A surface rich in carboxylates, interrupted by prolines and aromatic rings, poses two problems at once: a binder must find polar partners for the acids while fitting closely against the nonpolar patches between them. Here that surface belonged to bacterial phosphoribosylaminoimidazole carboxylase, and the binder was an antibody Fv. All structures and binding effects described here were predicted by computation; none was measured.

Target sequence: MHIGNLLKMLPDSLPCELFEDILSTDRLRIERILSRGQSTPQGEWYDQNEHEWVLLVEGGAVLSIEDPQSGEARLLRLGPGDYLNLPAHQRHRVESTAPDRTTIWLAIFY

Starting Fv: VH: QVQLVQSGAEVKKPGASVKVSCKAFGYTFTEYFIHWVRQAPGQGLEWVGWIYSKTGDTNYAQKFQGRVTMTRDTSISTAYMELSRLRSDDTAVYYCARMRHHGRFLDIWGQGTMVTVSS VL: DIQMTQSPSSVSASVGDRVTIACRASESISKRLNWYQQRPGKAPQLLIYAADSLSSGVPSRFSGSGSGTDFTLTINSLQPEDFATYYCQQTKGYVTTFGGGTKLEIK

Computed backbone of the complex, before any changes:
């Protein structure tokens, strides 16, 4: 049995996003992701083989989700408790994360 | 075109320092990390460290702590790596490379700078 | 730091052969592993990221697999341009390390 707390053990310095494995099996992976002001560079998109379900636990973020049909981006403002499912190859980017506090994400890759 | 252009080859004596420059073209320099990777003749790749161009934050491989300093000048989109107290086993080609955020891979590499340390 | 062990250190093969190159991490890195190809006198180029994602423009004869500590790069039906040195790279956390390389030579 392993007991943890997503809100604890936050680093003092966070020069880039931090991805920490919580659980990894053959069928799924669970990560804590920490952000503090990071964003995806212009012209860069995340495009991944895995499905990703993600919950914003604390902090704030804005995501841009590409509509695969039109190519147009949809902006989503996320706060604590908000979640979304990003199917494999769904292009997305982080437009912003709160610079003055740590944004804590729980991500499930399946 | 997106590219990284490095300064020219250097020949140094043991105990000296070298400073290699890496100028970025065709992308927003401050949005990315620059990694430094070296390769001794006939050997594999060895990570030296990174600098975040926006903030100047650095992280160095433990082997180079205390001997390497990475800096940048955002006004000219240029990163620098300085290695001090050189010794013969520092002879290598030194690459700078841009880290892409997605996948954290090094997508654009400079041409390499040969640093030769000999008496 | 996480040590990355590549095997074999070199391999001789013929055009058309299938080759498998292994990379082992000293601790779990999930799928945080990239593969690079380096031709003589050139900087490395990305082939595979996140263990199994093919980089844009890389021929489909290249594939990656693995998770945790054990990873493989497979090249199906070798072409003349595939004779090069291959490196794995772990990207867990803020520190990255490379494997020692595998030199693929023409038989």
């Amino acid at each position: 049995m392993h007991i943890g707390n997503l809100l604890k053990m936050l680093p003092d310095s966070l020069p880039c996003e931090l991805f920490e494995d919580i659980l990894s099996t053959d069928r799924l992976r669970i990560e804590r992701i920490l952000s503090r002001g990071q964003s995806t560079p212009q012209g860069e998109w995340y495009d991944q083989n895995e499905h990703e379900w993600v919950l914003l636990v604390e902090g704030g973020a804005v995501l841009s989700i590409e509509d695969p049909q039109s190519g147009e981006a949809r902006l989503l403002r996320l706060g604590p408790g908000d979640y979304l499912n990003l199917p494999a190859h769904q292009r997305h980017r982080v437009e912003s994360t709160a610079p003055d506090r740590t944004t804590i994400w729980l991500a499930i890759f399946y | 075109q997106v590219q990284l252009v490095q300064s020219g080859a250097e020949v140094k004596k043991p105990g000296a320092s070298v400073k290699v420059s890496c100028k970025a073209f065709g992308y927003t320099f401050t949005e990315y990390f620059i990694h430094w990777v070296r390769q001794a003749p006939g050997q594999g790749l060895e990570w030296v460290g990174w600098i975040y161009s926006k903030t100047g934050d650095t992280n160095y491989a433990q082997k180079f702590q205390g001997r390497v300093t990475m800096t940048r000048d955002t006004s000219i989109s240029t990163a620098y790596m300085e290695l001090s107290r050189l010794r013969s086993d520092d002879t290598a080609v030194y690459y700078c490379a841009r880290m892409r955020h997605h996948g954290r891979f090094l997508d654009i590499w400079g041409q390499g700078t040969m640093v030769t340390v000999s008496s | 730091d996480i040590q990355m062990t590549q095997s074999p250190s070199s391999v001789s093969a013929s055009v058309g052969d299938r080759v498998t190159i292994a990379c082992r991490a000293s601790e779990s890195i999930s799928k945080r592993l990239n593969w690079y190809q380096q031709r003589p006198g050139k900087a490395p180029q990305l082939l595979i990221y996140a263990a199994d994602s093919l980089s844009s423009g890389v021929p489909s004869r290249f594939s990656g697999s693995g998770s945790g500590t054990d990873f493989t790069l497979t090249i199906n039906s070798l072409q003349p341009e595939d004779f090069a040195t291959y490196y794995c790279q772990q990207t867990k956390g803020y520190v990255t390390t490379f494997g020692g390389g595998t030199k693929l030579e023409i038989k």

HC and LC mark the binder's heavy and light chains, and numbering runs sequentially along each chain. Each round began from the incumbent, the best design so far.

In round 1, HC T28I with HC H102Q improved the modelled interface. In CDR-H1, isoleucine grazed target Q42, where threonine had lacked a steady contact. In CDR-H3, glutamine retained histidine's packing against target Y46 and hydrogen bond to the D47 backbone. Both were carried forward, although their separate contributions were unresolved.

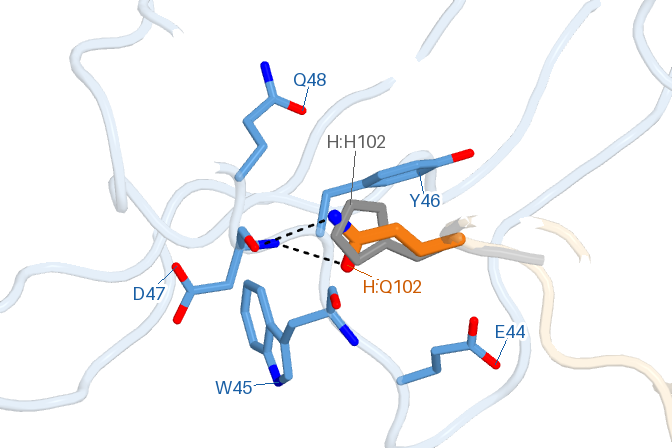
HC H102Q beside target E44 to Q48, with the old side chain gray, the new one orange and target residues blue. Only one of the repeated predictions is pictured each time, with dashes for its possible hydrogen bonds; the discussion ignores those that don't recur across predictions.

Round 2 paired HC R104L with LC S55Q and was computed to be unfavorable. Leucine lost the CDR-H3 arginine's hydrogen bond to the target E17 backbone and its packing against F19. LC position 55 made no steady contact either way, so losing arginine was the likelier cause.

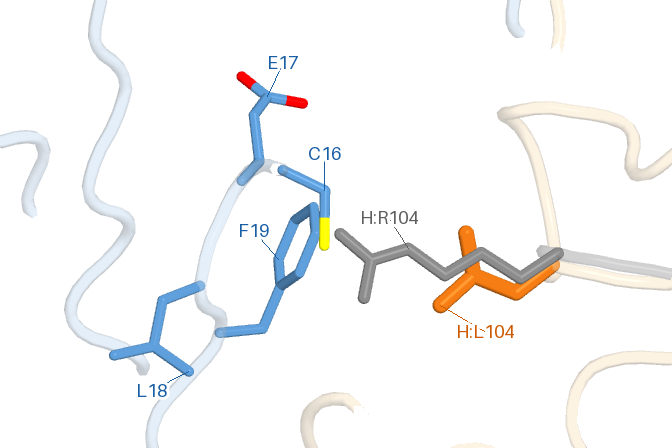
HC R104L beside target C16, E17, L18 and F19.

HC M99R, in round 3, left the prediction essentially unchanged. Methionine in CDR-H3 had no steady partner, and arginine only brushed target C16, forming no salt bridge. The incumbent stayed.

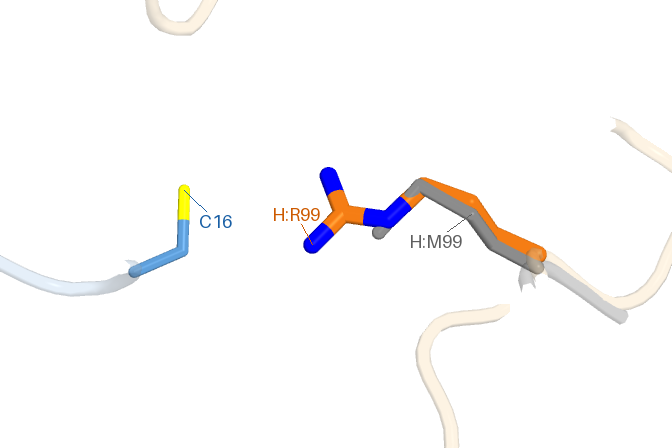
HC M99R beside target C16.

With LC S30D in round 4, the modelled interface deteriorated sharply. The CDR-L1 serine had lightly touched target D21, R29 and E31. Aspartate put a negative charge near D21, suggesting repulsion, and HC H101 also lost contacts with target E17 and Y46.

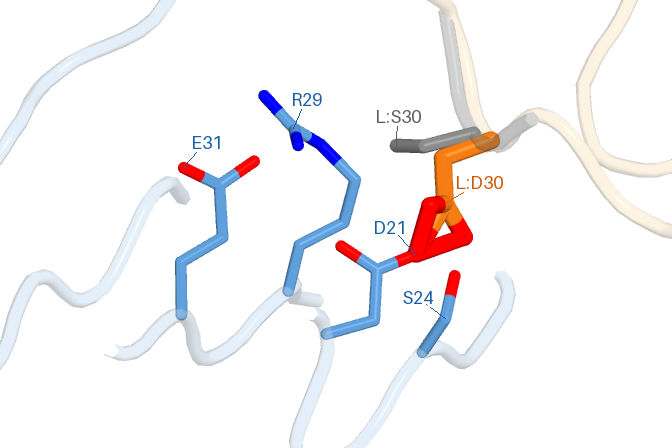
LC S30D among target D21, S24, R29 and E31.

Round 5 combined LC I29V and LC R32K and was computed to be neutral. LC position 29 remained without steady contact. Lysine kept arginine's packing against target F19 and salt bridge to target E31, but lost the bridge to D21 and lay near the positive R29. One bridge apparently sufficed, though neither substitution was retained.

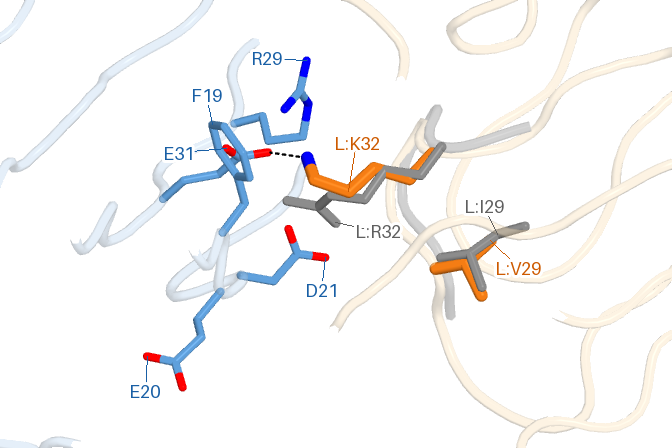
LC R32K and LC I29V with target F19, D21, R29 and E31.

HC R100S and the reversion HC Q102H, in round 6, were computed to be strongly unfavorable. Serine replaced arginine's packing and salt bridge at target E44 with a hydrogen bond. Histidine stayed against target Y46 but bonded to the backbone of W45 instead of D47. New contacts elsewhere, including a salt bridge from LC K31 to target E50, did not compensate.

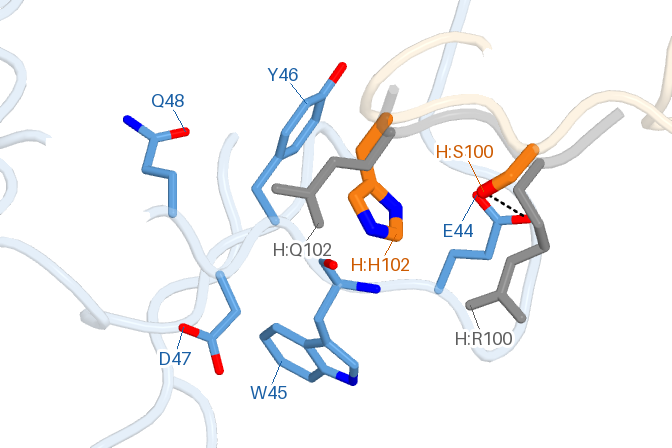
HC Q102H and HC R100S along target E44 to Q48.

Round 7 introduced HC F33I and HC Y52V, and the modelled interface improved greatly. Isoleucine in CDR-H1 packed against target C16, as phenylalanine had, while valine in CDR-H2 settled against P15, which tyrosine had only grazed. HC W50 gained packing with target C16, although LC R32 lost its packing with F19. Smaller, branched side chains may have let this nonpolar patch seat more snugly. The pair entered the incumbent and shared the credit.

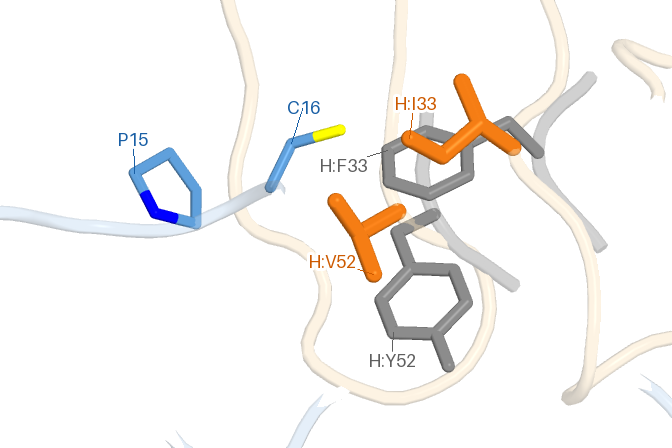
HC F33I and HC Y52V beside target P15 and C16.

LC K31Y made little computed difference in round 8 and was not kept. Lysine had scarcely reached target E50, whereas tyrosine packed against target R29 and E31 and hydrogen-bonded to the latter. However, LC S30, D52 and S53 lost hydrogen bonds, plausibly cancelling the gain.

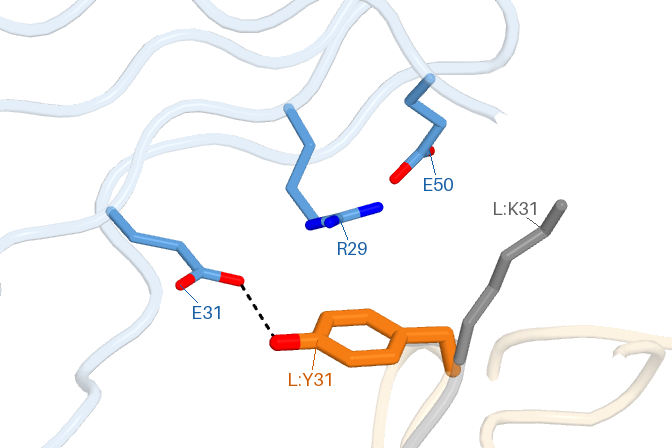
LC K31Y with target R29, E31 and E50.

In round 9, HC R100Q was computed to be favorable and joined the incumbent. Arginine's salt bridge and packing at target E44 gave way to a glutamine hydrogen bond. HC Y32 now packed against and bonded to E44, and HC H101 reached target T40, while CDR-H3 backbone bonds to E44 and the LC D52 bond to target N49 disappeared. Glutamine may have made room for its neighbors, outweighing the lost charge pair.

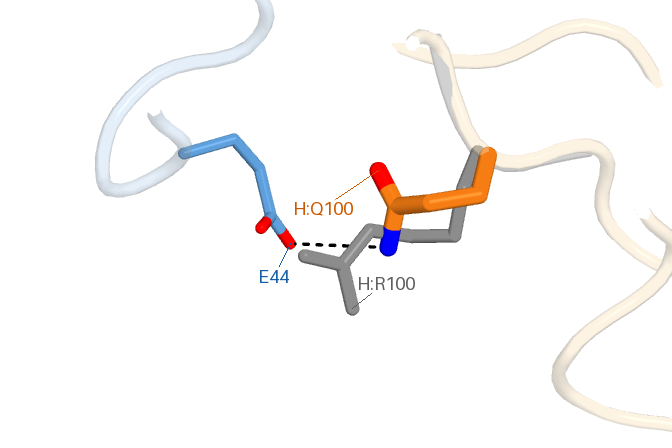
HC R100Q beside target E44.

Round 10 tried HC E31D with HC Q102H, and the modelled interface deteriorated markedly. Both positions kept their packing, against target P41 and Y46 respectively, but lost their hydrogen bonds to the Q42 and D47 backbones. This round alone could not apportion the damage.

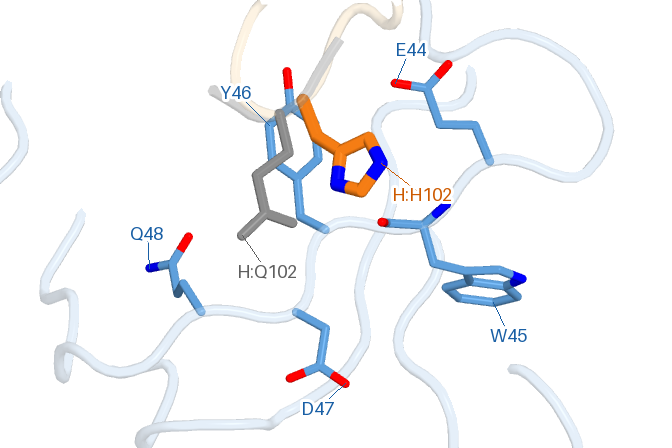
HC Q102H beside target E44 to Q48.

The combination of HC Y32R and LC S30Y in round 11 was computed to be unfavorable. Arginine stayed against target P41 and replaced tyrosine's packing and hydrogen bond at E44 with a salt bridge. The new LC tyrosine traded serine's bond to target D21 for packing against R29 and a bond to E50. HC Q100 and H101 also rearranged, perhaps undoing the fit gained in round 9.

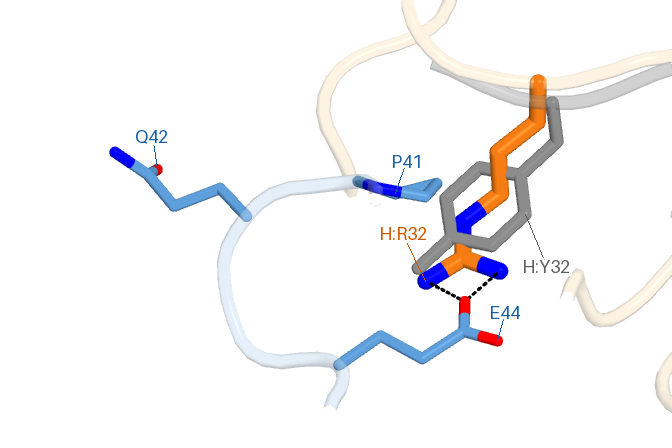
HC Y32R with target P41, Q42 and E44.

HC Q100E plus HC R104L made the modelled interface deteriorate severely in round 12. Neither new residue held a steady contact, so their links to target E44, E17 and F19 vanished, as did the HC Q102 bond to target D47. Repulsion between glutamate and E44 probably compounded the loss of arginine.

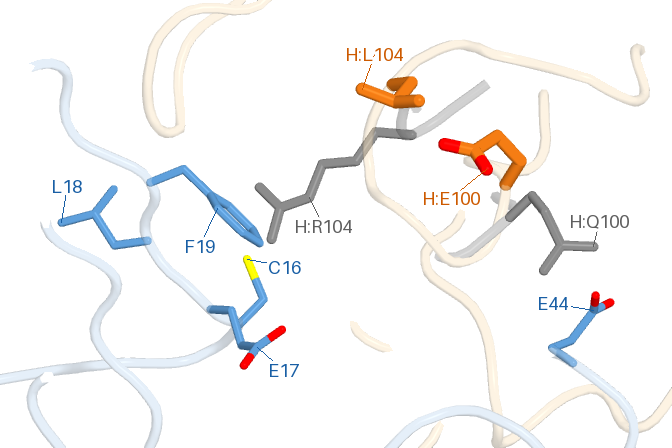
HC R104L and HC Q100E with target C16 to F19 and E44.

Round 13 tested HC Q102K alone, which was computed to be highly unfavorable. Lysine merely skimmed target W45 and Y46, giving up glutamine's packing against Y46 and bond to the D47 backbone. Positive charge was apparently no replacement for a well-placed amide, even on an acidic loop.

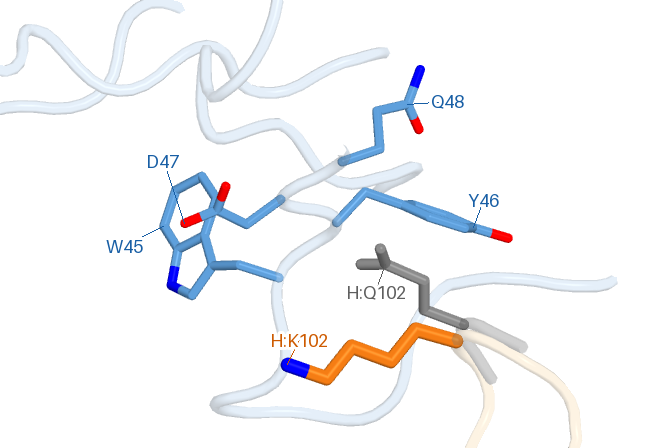
HC Q102K beside target W45, Y46, D47 and Q48.

On its own, HC E31D left the prediction about level in round 14 and was not adopted. The shorter acid preserved both the packing against target P41 and the bond to the Q42 backbone. That tolerance pointed to HC Q102H, alone or in combination, as the liability in round 10.

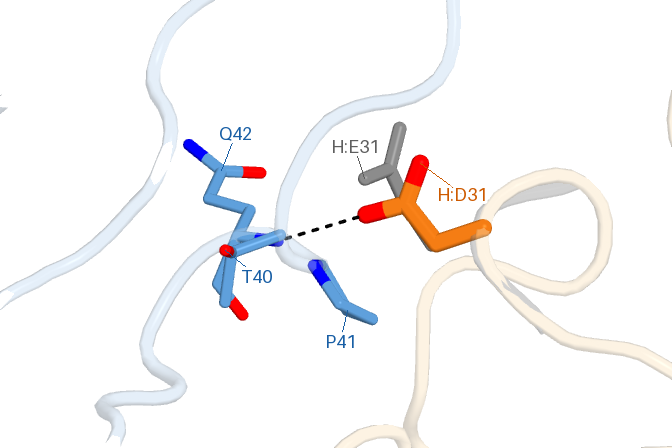
HC E31D beside target T40, P41 and Q42.

When round 15 brought in HC E31I and LC S53H, the modelled interface deteriorated steeply. Glutamate had engaged target P41 and Q42, and the CDR-L2 serine had hydrogen-bonded to target N49. The variant could not be placed reliably on the target, so no new contacts could explain the result.

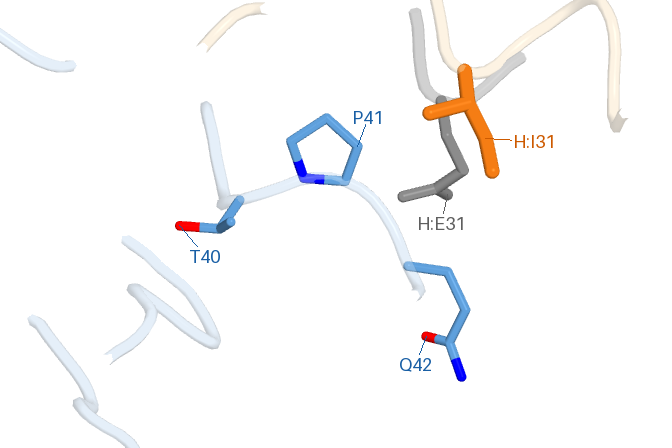
HC E31I with target T40, P41 and Q42.

Round 16, HC E31Y with HC Y32T, was computed to be very unfavorable. The new tyrosine lay against target P41 without glutamate's bond to the Q42 backbone, while threonine hardly reached P41 and gave up E44. HC I28 and H101 lost packing too. A new salt bridge from HC R98 to target E44 apparently could not offset these losses.

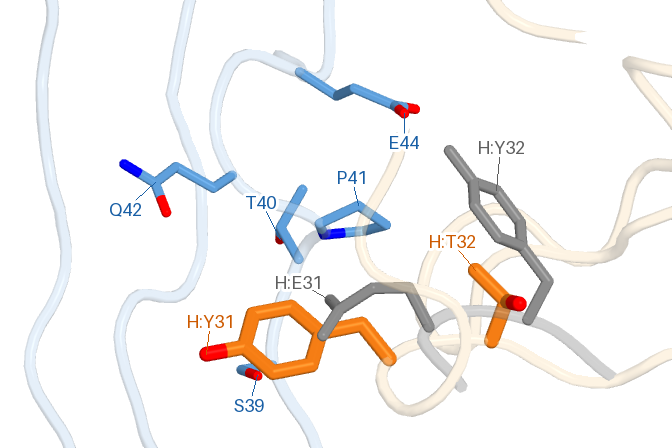
HC E31Y and HC Y32T with target S39 to Q42 and E44.

The best design overall was the incumbent from round 9, carrying HC T28I, F33I, Y52V, R100Q and H102Q. Its interface was confidently modelled and greatly improved over the start.

Final Fv: VH: QVQLVQSGAEVKKPGASVKVSCKAFGYIFTEYIIHWVRQAPGQGLEWVGWIVSKTGDTNYAQKFQGRVTMTRDTSISTAYMELSRLRSDDTAVYYCARMQHQGRFLDIWGQGTMVTVSS VL: DIQMTQSPSSVSASVGDRVTIACRASESISKRLNWYQQRPGKAPQLLIYAADSLSSGVPSRFSGSGSGTDFTLTINSLQPEDFATYYCQQTKGYVTTFGGGTKLEIK

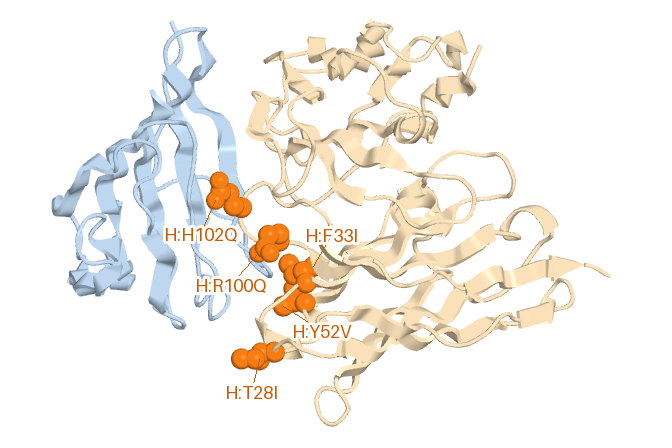
The whole final complex, with the target pale blue, the binder pale orange and side chains that differ from the start as orange spheres.

For this target, the predictions favor close nonpolar packing combined with hydrogen bonds to exposed backbone. At target P15 and C16, they favor compact, branched residues at HC 33 and 52, alongside aromatic HC W50 and LC Y94. Along target T40 to D47, they favor an acid of either length at HC 31, tyrosine at HC 32 and neutral glutamines at HC 100 and 102, with HC I28 and H101 adding packing. Elsewhere they support keeping HC R104 against target E17 and F19, a positive residue at LC 32 for target E31, and serine at LC 30 near target D21.

They argue against acids facing target D21 or E44, lysine or histidine at HC 102, and leucine at HC 104, though several of these were tested only in pairs. Despite the site's acidity, no round that added positive charge improved predicted binding; fit and hydrogen-bond placement appeared to matter more.